Client: Which surface of the target does the nanobody cover? The target is a YybH family protein from Alphaproteobacteria.

Target: MPLMVKDIGPTEDVEAIRNQRRGWKDAFVAKNVEQILSYYAPGDELVSYDIMPPLEYSGLDVYRESWKNFFGAFEGSPGMDNKDLQVKCSGDIAFATNLIRLHGKMSGHDVSMWLRETCCMRKIDGKWLLVHDHVSVPMDLSNGMALTGLTPT

Starting nanobody: QVQLQESGGGLVQAGDSLRLSCTTSGSSLSNYAMGWFRQAPGEEREFGASITTDGSTNYADSVKGRFTISRDNAKNTVYLQMNSLKAEDTAVYYCAAGYILYETGAIFFAYWGQGTQVTVSS

Predicted complex (target, then binder):
């Protein structure tokens, strides 16, 4: 096993952030858009980078619509698995990294793809809220194609 | 980025036919796989039909044989021909554009129209 120095920061904050990530995932599986958005900072502070256009989502209103559309493409409940979640926090700033596996049925097809996820958070009024998140997949430089079939080692 | 607008919805009788249109702007239709989804009141949005950039089609079992998706790239328009309509086809119909996930053949739909209402009375 490699060295398992995964989390950095006060235990209370690390556990609060890990609980928030679990709550977020539960909301995702339930397709509960408003519950998902409750984990994000209010107002216009959010900037989100998805694997699909547009280049960025700025603010909650456009982000809400993107989630409604995303869930609309799934038949039944989507699923999400996590691997190698690490939390690093200091003061009222934190970030978390992991690999996530999106799975479910889309457009008549079973889908399973691993993505890289980074979440950036601020502690606002005692709560750890997302101010930025970023998901991506690697690209094959020889042809410019996204590599959606990679799996963790 | 691509914008989508549906048209052609309305009130029809069971057994009738109806053709929906979806026009694209801001980008060429030829760049996208296209799809039609529907959502009845209180139901989840349901896949109906898709068509790839090269013209391959896929249909949900509930509409196979009755609905036909087609595309006219020169007119930046995708169509859904709905025949033998039933009361259960009553829904808001959404046009969508997306990208093929070549590992599975699935289409990851990134762009959506505002929807058009289809109501089938008995």
């Amino acid at each position: 096993m490699p060295l398992m120095v995964k989390d950095i920061g006060p235990t209370e904050d690390v556990e609060a952030i890990r609980n928030q990530r679990r709550g977020w995932k539960d909301a995702f599986v339930a397709k509960n858009v408003e519950q998902i958005l409750s984990y994000y900072a209010p107002g216009d502070e959010l900037v989100s980078y998805d694997i699909m256009p547009p280049l960025e989502y700025s603010g909650l209103d456009v982000y809400r619509e993107s989630w409604k559309n995303f869930f609309g493409a799934f038949e039944g409940s989507p699923g999400m698995d996590n691997k190698d979640l690490q939390v690093k926090c200091s003061g009222d700033i934190a970030f978390a990294t992991n690999l996530i596996r999106l799975h479910g049925k889309m457009s008549g097809h079973d889908v399973s793809m691993w993505l890289r996820e980074t979440c950036c958070m601020r502690k606002i009024d005692g709560k750890w809220l997302l101010v930025h998140d970023h998901v991506s997949v690697p690209m094959d430089l020889s042809n410019g194609m996204a590599l959606t079939g990679l799996t963790p080692t | 980025q691509v914008q989508l607008q549906e048209s052609g919805g309305g009130l029809v009788q069971a057994g009738d036919s109806l053709r929906l249109s979806c026009t694209t702007s801001g980008s060429s239709l030829s760049n996208y796989a296209m799809g039609w989804f529907r959502q009845a009141p209180g139901e989840e949005r349901e896949f109906g039909a898709s068509i790839t950039t090269d013209g391959s089609t896929n249909y949900a079992d509930s509409v196979k044989g009755r609905f036909t998706i087609s595309r006219d790239n020169a007119k930046n328009t995708v169509y859904l021909q709905m025949n033998s309509l039933k009361a259960e086809d009553t829904a808001v119909y959404y046009c969508a554009a997306g990208y093929i996930l070549y590992e599975t053949g699935a289409i990851f739909f990134a762009y959506w129209g505002q929807g058009t209402q289809v109501t089938v009375s008995s």

Consultant: It covers a helical stretch around the target's Ala73, strand residues including Met106 and Met113, and loops bearing Met52, Pro53 and Gly149. CDR3 supplies much of the contact, helped by CDR2 and the framework. Numbering is sequential along each chain, without an antibody scheme. All structures and effects here are computed, and no binding is measured.

Client: Take the nanobody's Asn31 to Arg in CDR1, with Phe108 to Leu in CDR3.

Consultant: Predicted binding is stronger, and this becomes the best design so far. Neither residue at 31 holds a steady contact. Phe108 lies against the target's Ile51, Met52, Phe70 and Met106, while the smaller Leu keeps just the methionines. Leu may fit more easily, but the contacts don't explain the gain, and neither substitution can be credited alone.

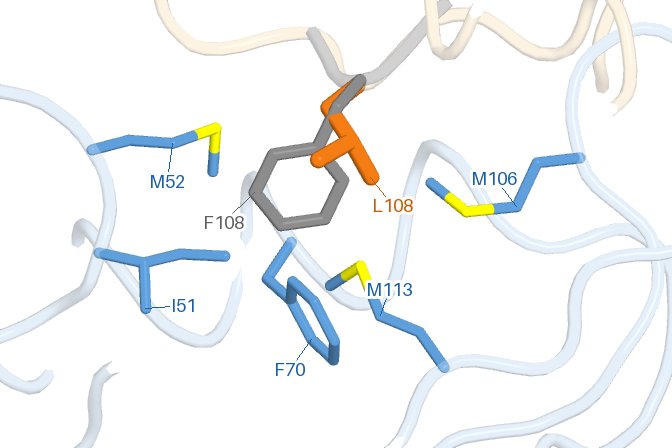
Phe108 to Leu, with the old side chain gray, the new one orange, and target residues including Met52, Phe70 and Met106 blue. Each close-up shows one of several predicted models, with close polar atoms joined by dashes; a bond that most other predictions lack is treated as absent in the text.

Client: On that design, what about Phe109 to Leu and Tyr111 to Phe, both in CDR3?

Consultant: Computed binding goes down sharply. Residue 109 shifts from the target's Ser107 to Ala73, and residue 111, without its hydroxyl, leaves the target's Pro53. New backbone hydrogen bonds elsewhere apparently don't compensate. Both are dropped.

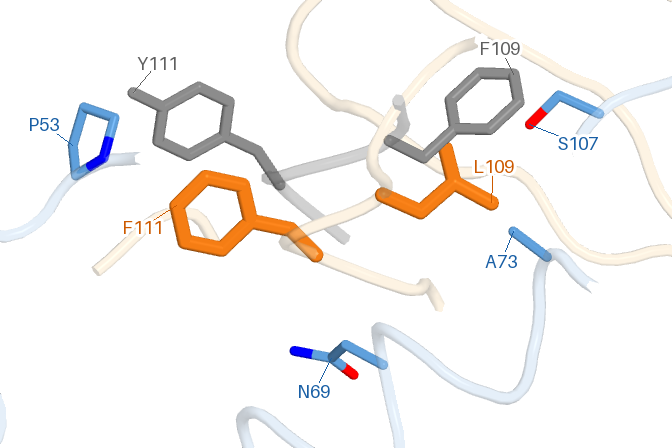
Phe109 to Leu and Tyr111 to Phe, with target Pro53, Asn69, Ala73 and Ser107.

Client: And Glu103 to Lys with Ile107 to Phe, in the same loop?

Consultant: The predicted effect is strongly negative. Glu103 only grazes the target's Gly149, and Ile107 makes a backbone hydrogen bond to the target's Ser107. The variant has no reliable placement, so the charge reversal, the added bulk or both could be responsible.

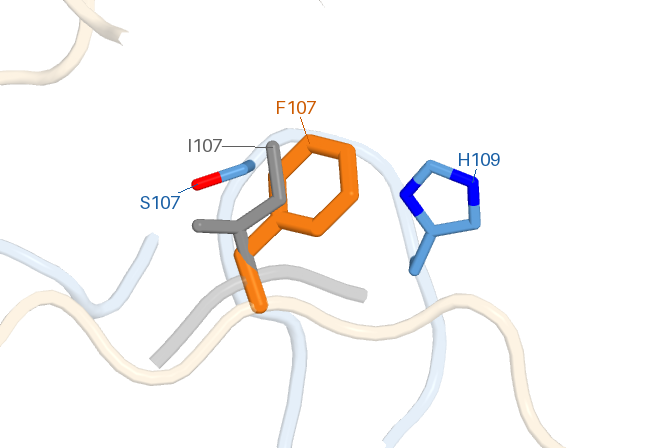
Ile107 to Phe, with target Ser107 and His109.

Client: What does Leu101 to Gln do in CDR3?

Consultant: It is predicted to strengthen binding and is carried forward. Leu rests on the target's Met113 and Thr148. Gln keeps that packing and adds hydrogen bonds to the backbones of Ser112 and Thr148, probably because its amide can satisfy polar groups that Leu cannot. The nanobody's Thr104 and Ala106 also settle against the target's Val111, though Tyr99 loses target Pro53.

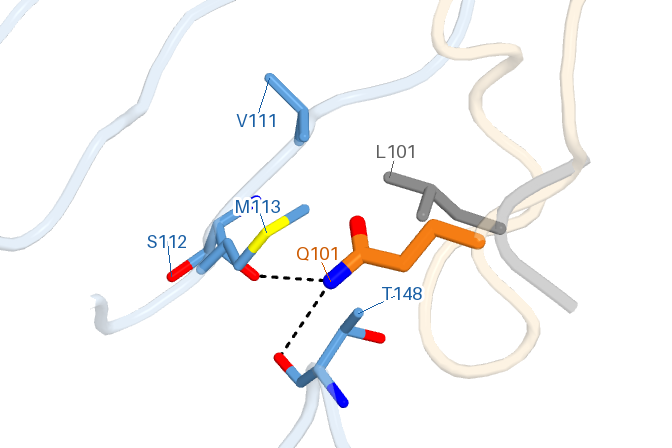
Leu101 to Gln, with target Ser112, Met113 and Thr148.

Client: How about Ser50 to Ala in CDR2, with Gly105 to Arg in CDR3?

Consultant: That is a predicted gain, and both join Arg31, Gln101 and Leu108 in the best design so far. Ser50 only brushes the target's Ser107, and Ala has no steady contact. Gly105 hardly reaches the target's His109, whereas the long Arg side chain lies against it. That packing is a plausible cause, though the pair isn't separated.

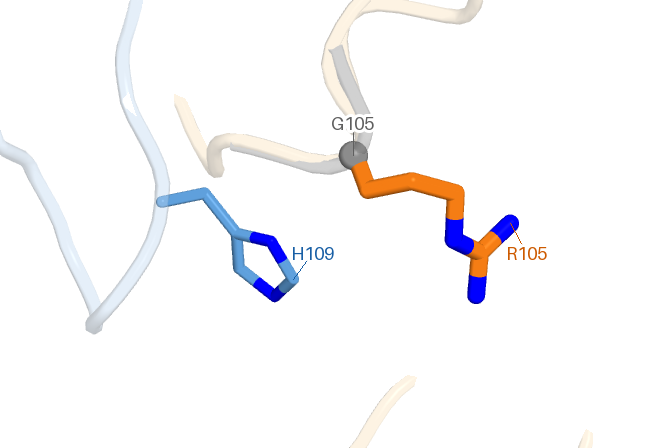
Gly105 to Arg, with target His109.

Client: Suppose Ala106 goes to Gly and Leu108 back to Phe.

Consultant: Predicted binding is about the same, so neither is kept. Without its methyl group, residue 106 only skims the target's Val111. Phe108 keeps Leu's contacts with target Met52 and Met113 and adds Leu102, Met106 and Val111. A loss and a gain may be cancelling.

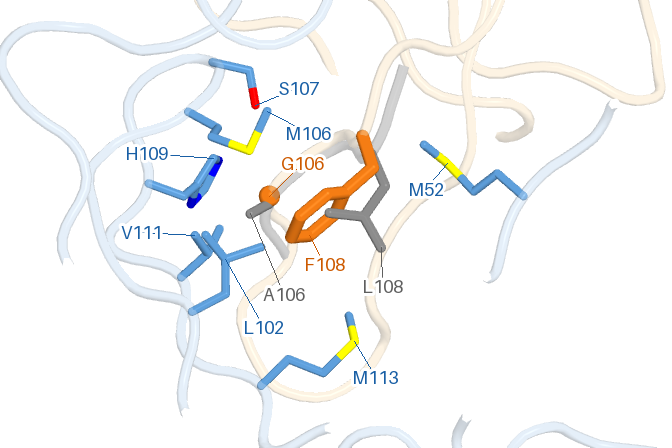
Ala106 to Gly and Leu108 to Phe, with target Met52, Leu102, Met106, Val111 and Met113.

Client: What about Glu103 to Ser with Thr104 to Asn?

Consultant: This is predicted to weaken binding greatly. In the best design so far, Glu103 hydrogen-bonds to the target's Thr148 and the backbone of Gly149, while Thr104 sits against Asp110 and Val111. Both replacements make only glancing contact. Ser is probably too short, and Asn lacks Thr's methyl group.

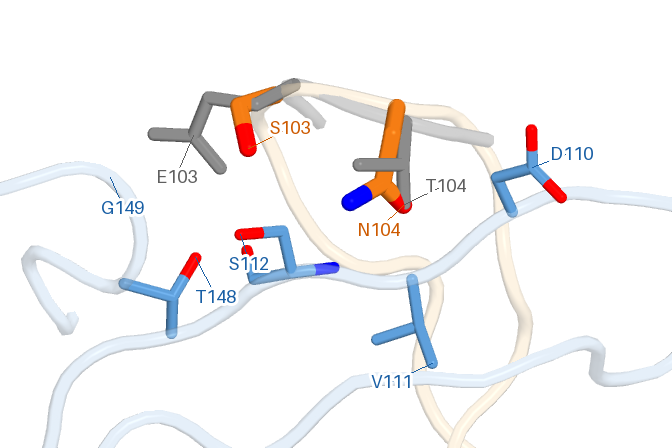
Glu103 to Ser and Thr104 to Asn, with target Asp110, Val111, Thr148 and Gly149.

Client: And Gln101 to Asn alone?

Consultant: The predicted loss is large. Asn still hydrogen-bonds to the target's Thr148, but gives up Gln's backbone bonds to Ser112 and Thr148 and its packing on Met113 and Thr148. The amide is the same and the chain a carbon shorter, so reach appears to matter as well as polarity. Gln stays.

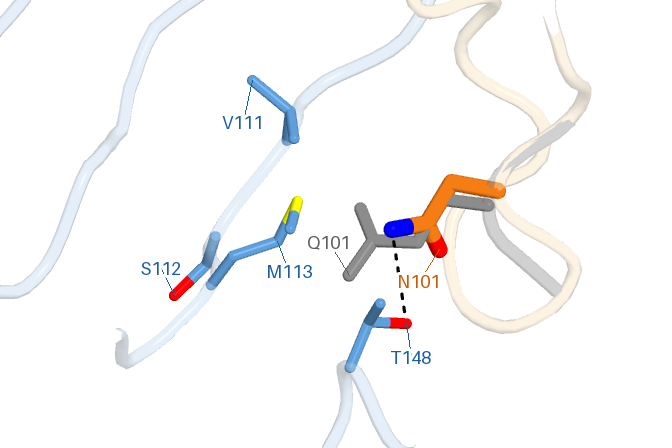
Gln101 to Asn, with target Ser112, Met113 and Thr148.

Client: How does Tyr99 to Met fare with Tyr111 to Leu, toward either end of CDR3?

Consultant: Predicted binding is weaker. Met99 touches the target's Met52 as Tyr does, but Leu111 loses Pro53. Aromatic rings stack well on proline, so that loss may contribute, although Met99 could share the blame.

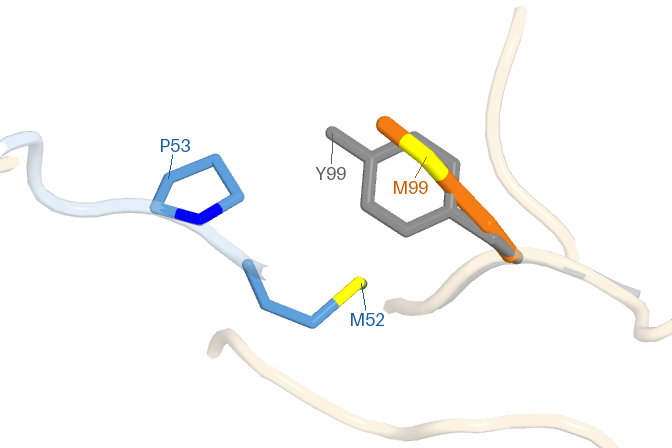
Tyr99 to Met, with target Met52 and Pro53.

Client: What of Phe109 to Met and Tyr111 to Arg?

Consultant: Computed binding falls steeply. Phe109 has only light contact with the target's Met52, Ala73 and Ser107, and Tyr111 rests on Pro53. The variant's position is too uncertain to assign contacts. Swapping both rings for flexible chains might unsettle the loop.

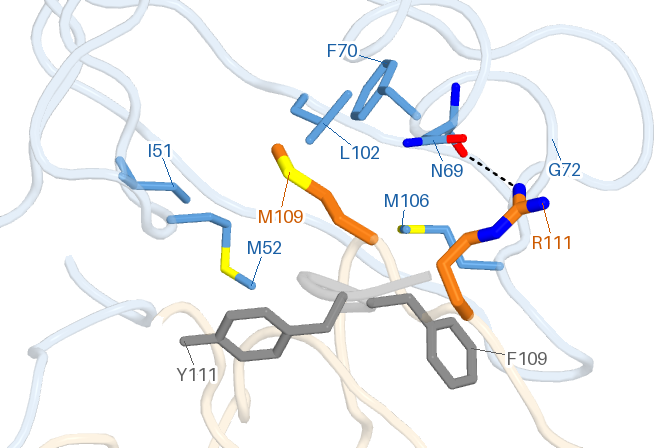
Phe109 to Met and Tyr111 to Arg, with target residues including Met52, Asn69 and Phe70.

Client: And Glu103 to Phe with Tyr111 to Phe?

Consultant: The predicted effect is heavily negative, with no dependable binding arrangement. Phe103 cannot supply Glu's hydrogen bonds to the target's Thr148 and Gly149. Phe111 keeps the ring that meets target Pro53 but lacks the hydroxyl. Either change could matter.

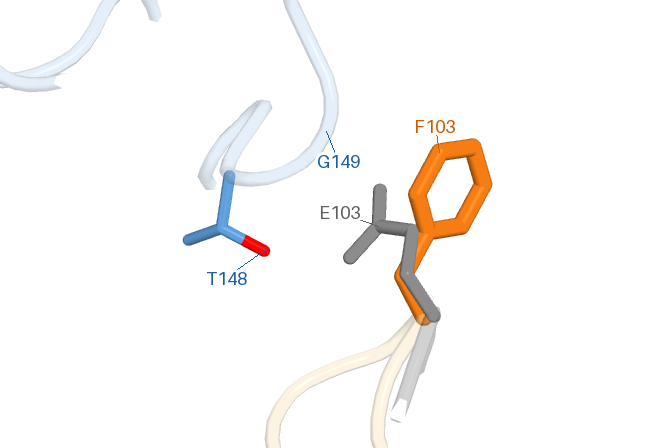
Glu103 to Phe, with target Thr148 and Gly149.

Client: Consider Leu108 to Tyr with Tyr111 to Gln.

Consultant: Computed binding goes down. Tyr108 adds the target's Met106 and Val111 to Leu's Met52 and Met113. However, Gln111 only grazes Pro53 and Pro54, and the nanobody's Ile107 stops packing on target Ser107. Those losses, or a hydroxyl among nonpolar side chains, may outweigh the broader contact.

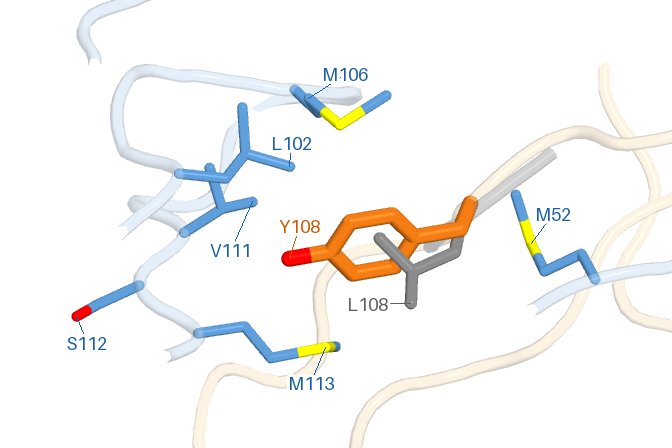
Leu108 to Tyr, with target Met52, Met106, Val111 and Met113.

Client: What happens with Thr104 to Asn and Phe109 to Val?

Consultant: Predicted binding is much weaker. Asn104 retains the target's Asp110 and Val111 here, so lost packing at 104 isn't the explanation. Val109 settles on target Ala73, framework contacts rearrange, and the nanobody's Arg45 and Ala110 lose their holds on Asn69 and Met52, respectively. Phe109 may help shape the loop, though that is an inference.

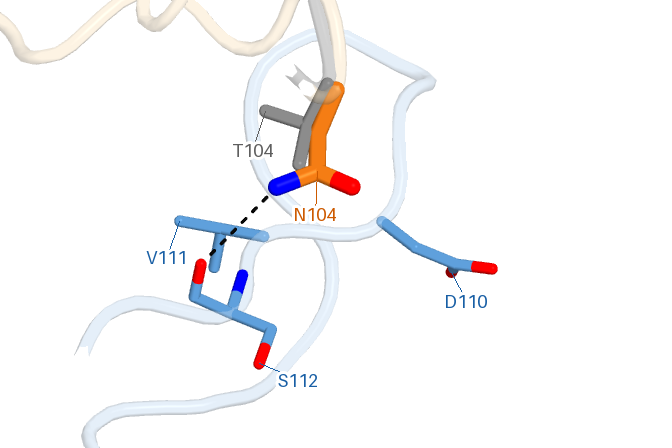
Thr104 to Asn, with target Asp110, Val111 and Ser112.

Client: How about Glu103 to Leu and Arg105 to His?

Consultant: That brings a large predicted loss. Leu cannot make Glu's hydrogen bonds to the target's Thr148 and Gly149, and His has less reach than the Arg lying on target His109. The nanobody can't be placed with confidence, so these reasons are tentative.

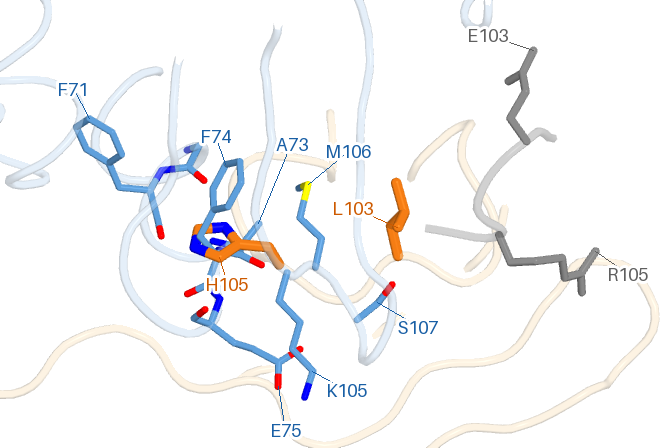
Glu103 to Leu and Arg105 to His, with the variant laid onto the earlier design's pose and target residues including Phe70, Phe74 and Met106.

Client: And Glu103 to His with Ile107 to Trp?

Consultant: The pair is predicted to weaken binding severely, and the fit is again unresolved. His lacks Glu's carboxylate, which meets the target's Thr148 and Gly149. Ile107 both packs against and makes a backbone bond to the target's Ser107, an arrangement that bulky Trp might disturb.

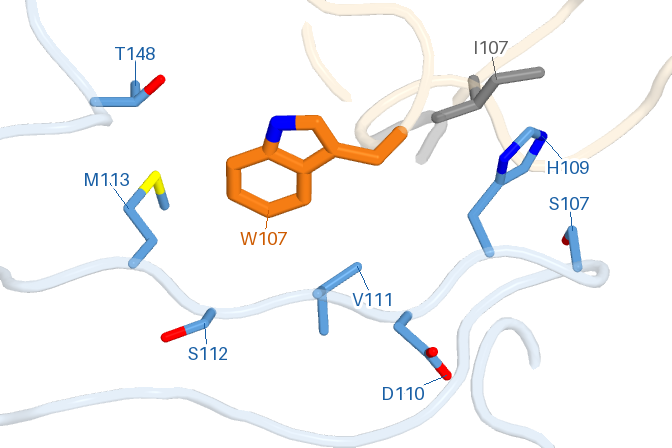
Ile107 to Trp, with target residues including Ser107, His109 and Val111.

Client: What does Ala106 to Gly do by itself?

Consultant: Its predicted effect is negative. Ala's methyl group sits on the target's Val111, while Gly makes only faint contact and may loosen the loop. Since adding Phe108 to this substitution leaves predicted binding about level with the best design so far, the ring seems to compensate.

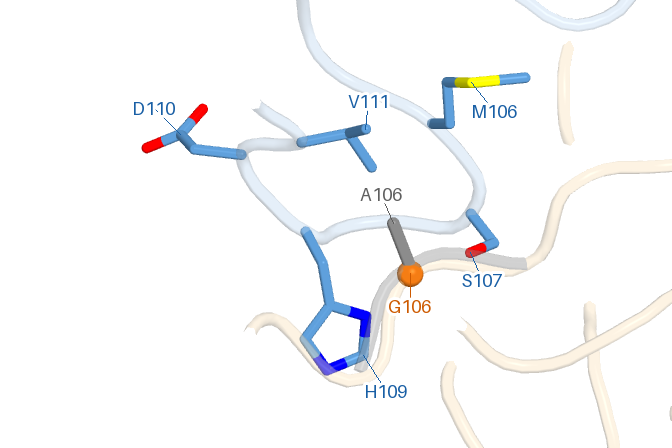
Ala106 to Gly, with target Met106, His109 and Val111.

Client: And Tyr99 to Arg with Ala110 to Gly?

Consultant: Computed binding drops a long way, and no trustworthy pose emerges. Both original residues lie against the target's Met52. A charge beside that nonpolar side chain and a missing methyl group could each do harm.

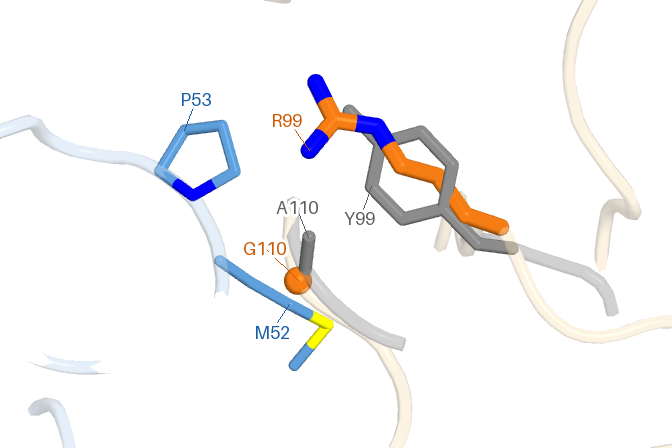
Tyr99 to Arg and Ala110 to Gly, with the variant laid onto the earlier design's pose and target Met52 and Pro53.

Client: Which design is best overall?

Consultant: The one with Asn31 to Arg, Ser50 to Ala, Leu101 to Gln, Gly105 to Arg and Phe108 to Leu. Its predicted binding is far stronger than the starting nanobody's, and its interface is modelled with confidence.

Final nanobody: QVQLQESGGGLVQAGDSLRLSCTTSGSSLSRYAMGWFRQAPGEEREFGAAITTDGSTNYADSVKGRFTISRDNAKNTVYLQMNSLKAEDTAVYYCAAGYIQYETRAILFAYWGQGTQVTVSS

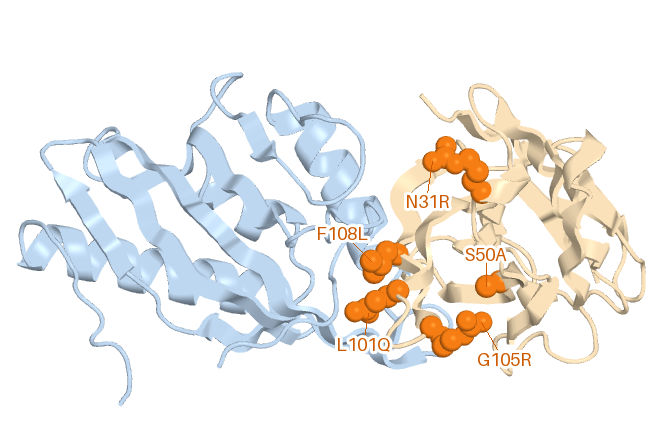
The whole final complex, with the target pale blue, the nanobody pale orange and side chains that differ from the start as orange spheres.

Client: So what does this target want from a binder?

Consultant: The predictions favor a CDR3 that combines well-placed polar groups with nonpolar packing. The clearest cases, each supported by lone substitutions, are Gln101, long enough to reach the backbone at target Ser112 and Thr148, and Ala106, with its methyl on target Val111.

Paired substitutions give less certain support to Glu103 at target Thr148 and Gly149, Thr104 at Asp110 and Val111, Arg105 at His109, and Ile107 at Ser107. The target's Met52 and Pro53 appear to suit the nonpolar surfaces of Tyr99, Leu108, Ala110 and Tyr111, with room for Phe at 108. Outside CDR3, the nanobody's Glu44 forms a salt bridge with target Lys31, Asn58 bonds to the Ser107 backbone, and Arg45, Phe37 and Trp112 cover the helix, though none of these is varied.

The predictions argue against shortening Gln101 or putting Gly alone at 106. They also discourage large aromatics at 107 and replacing Glu103, Phe109 or Tyr111, since every such variant has weaker computed binding, albeit always alongside another substitution.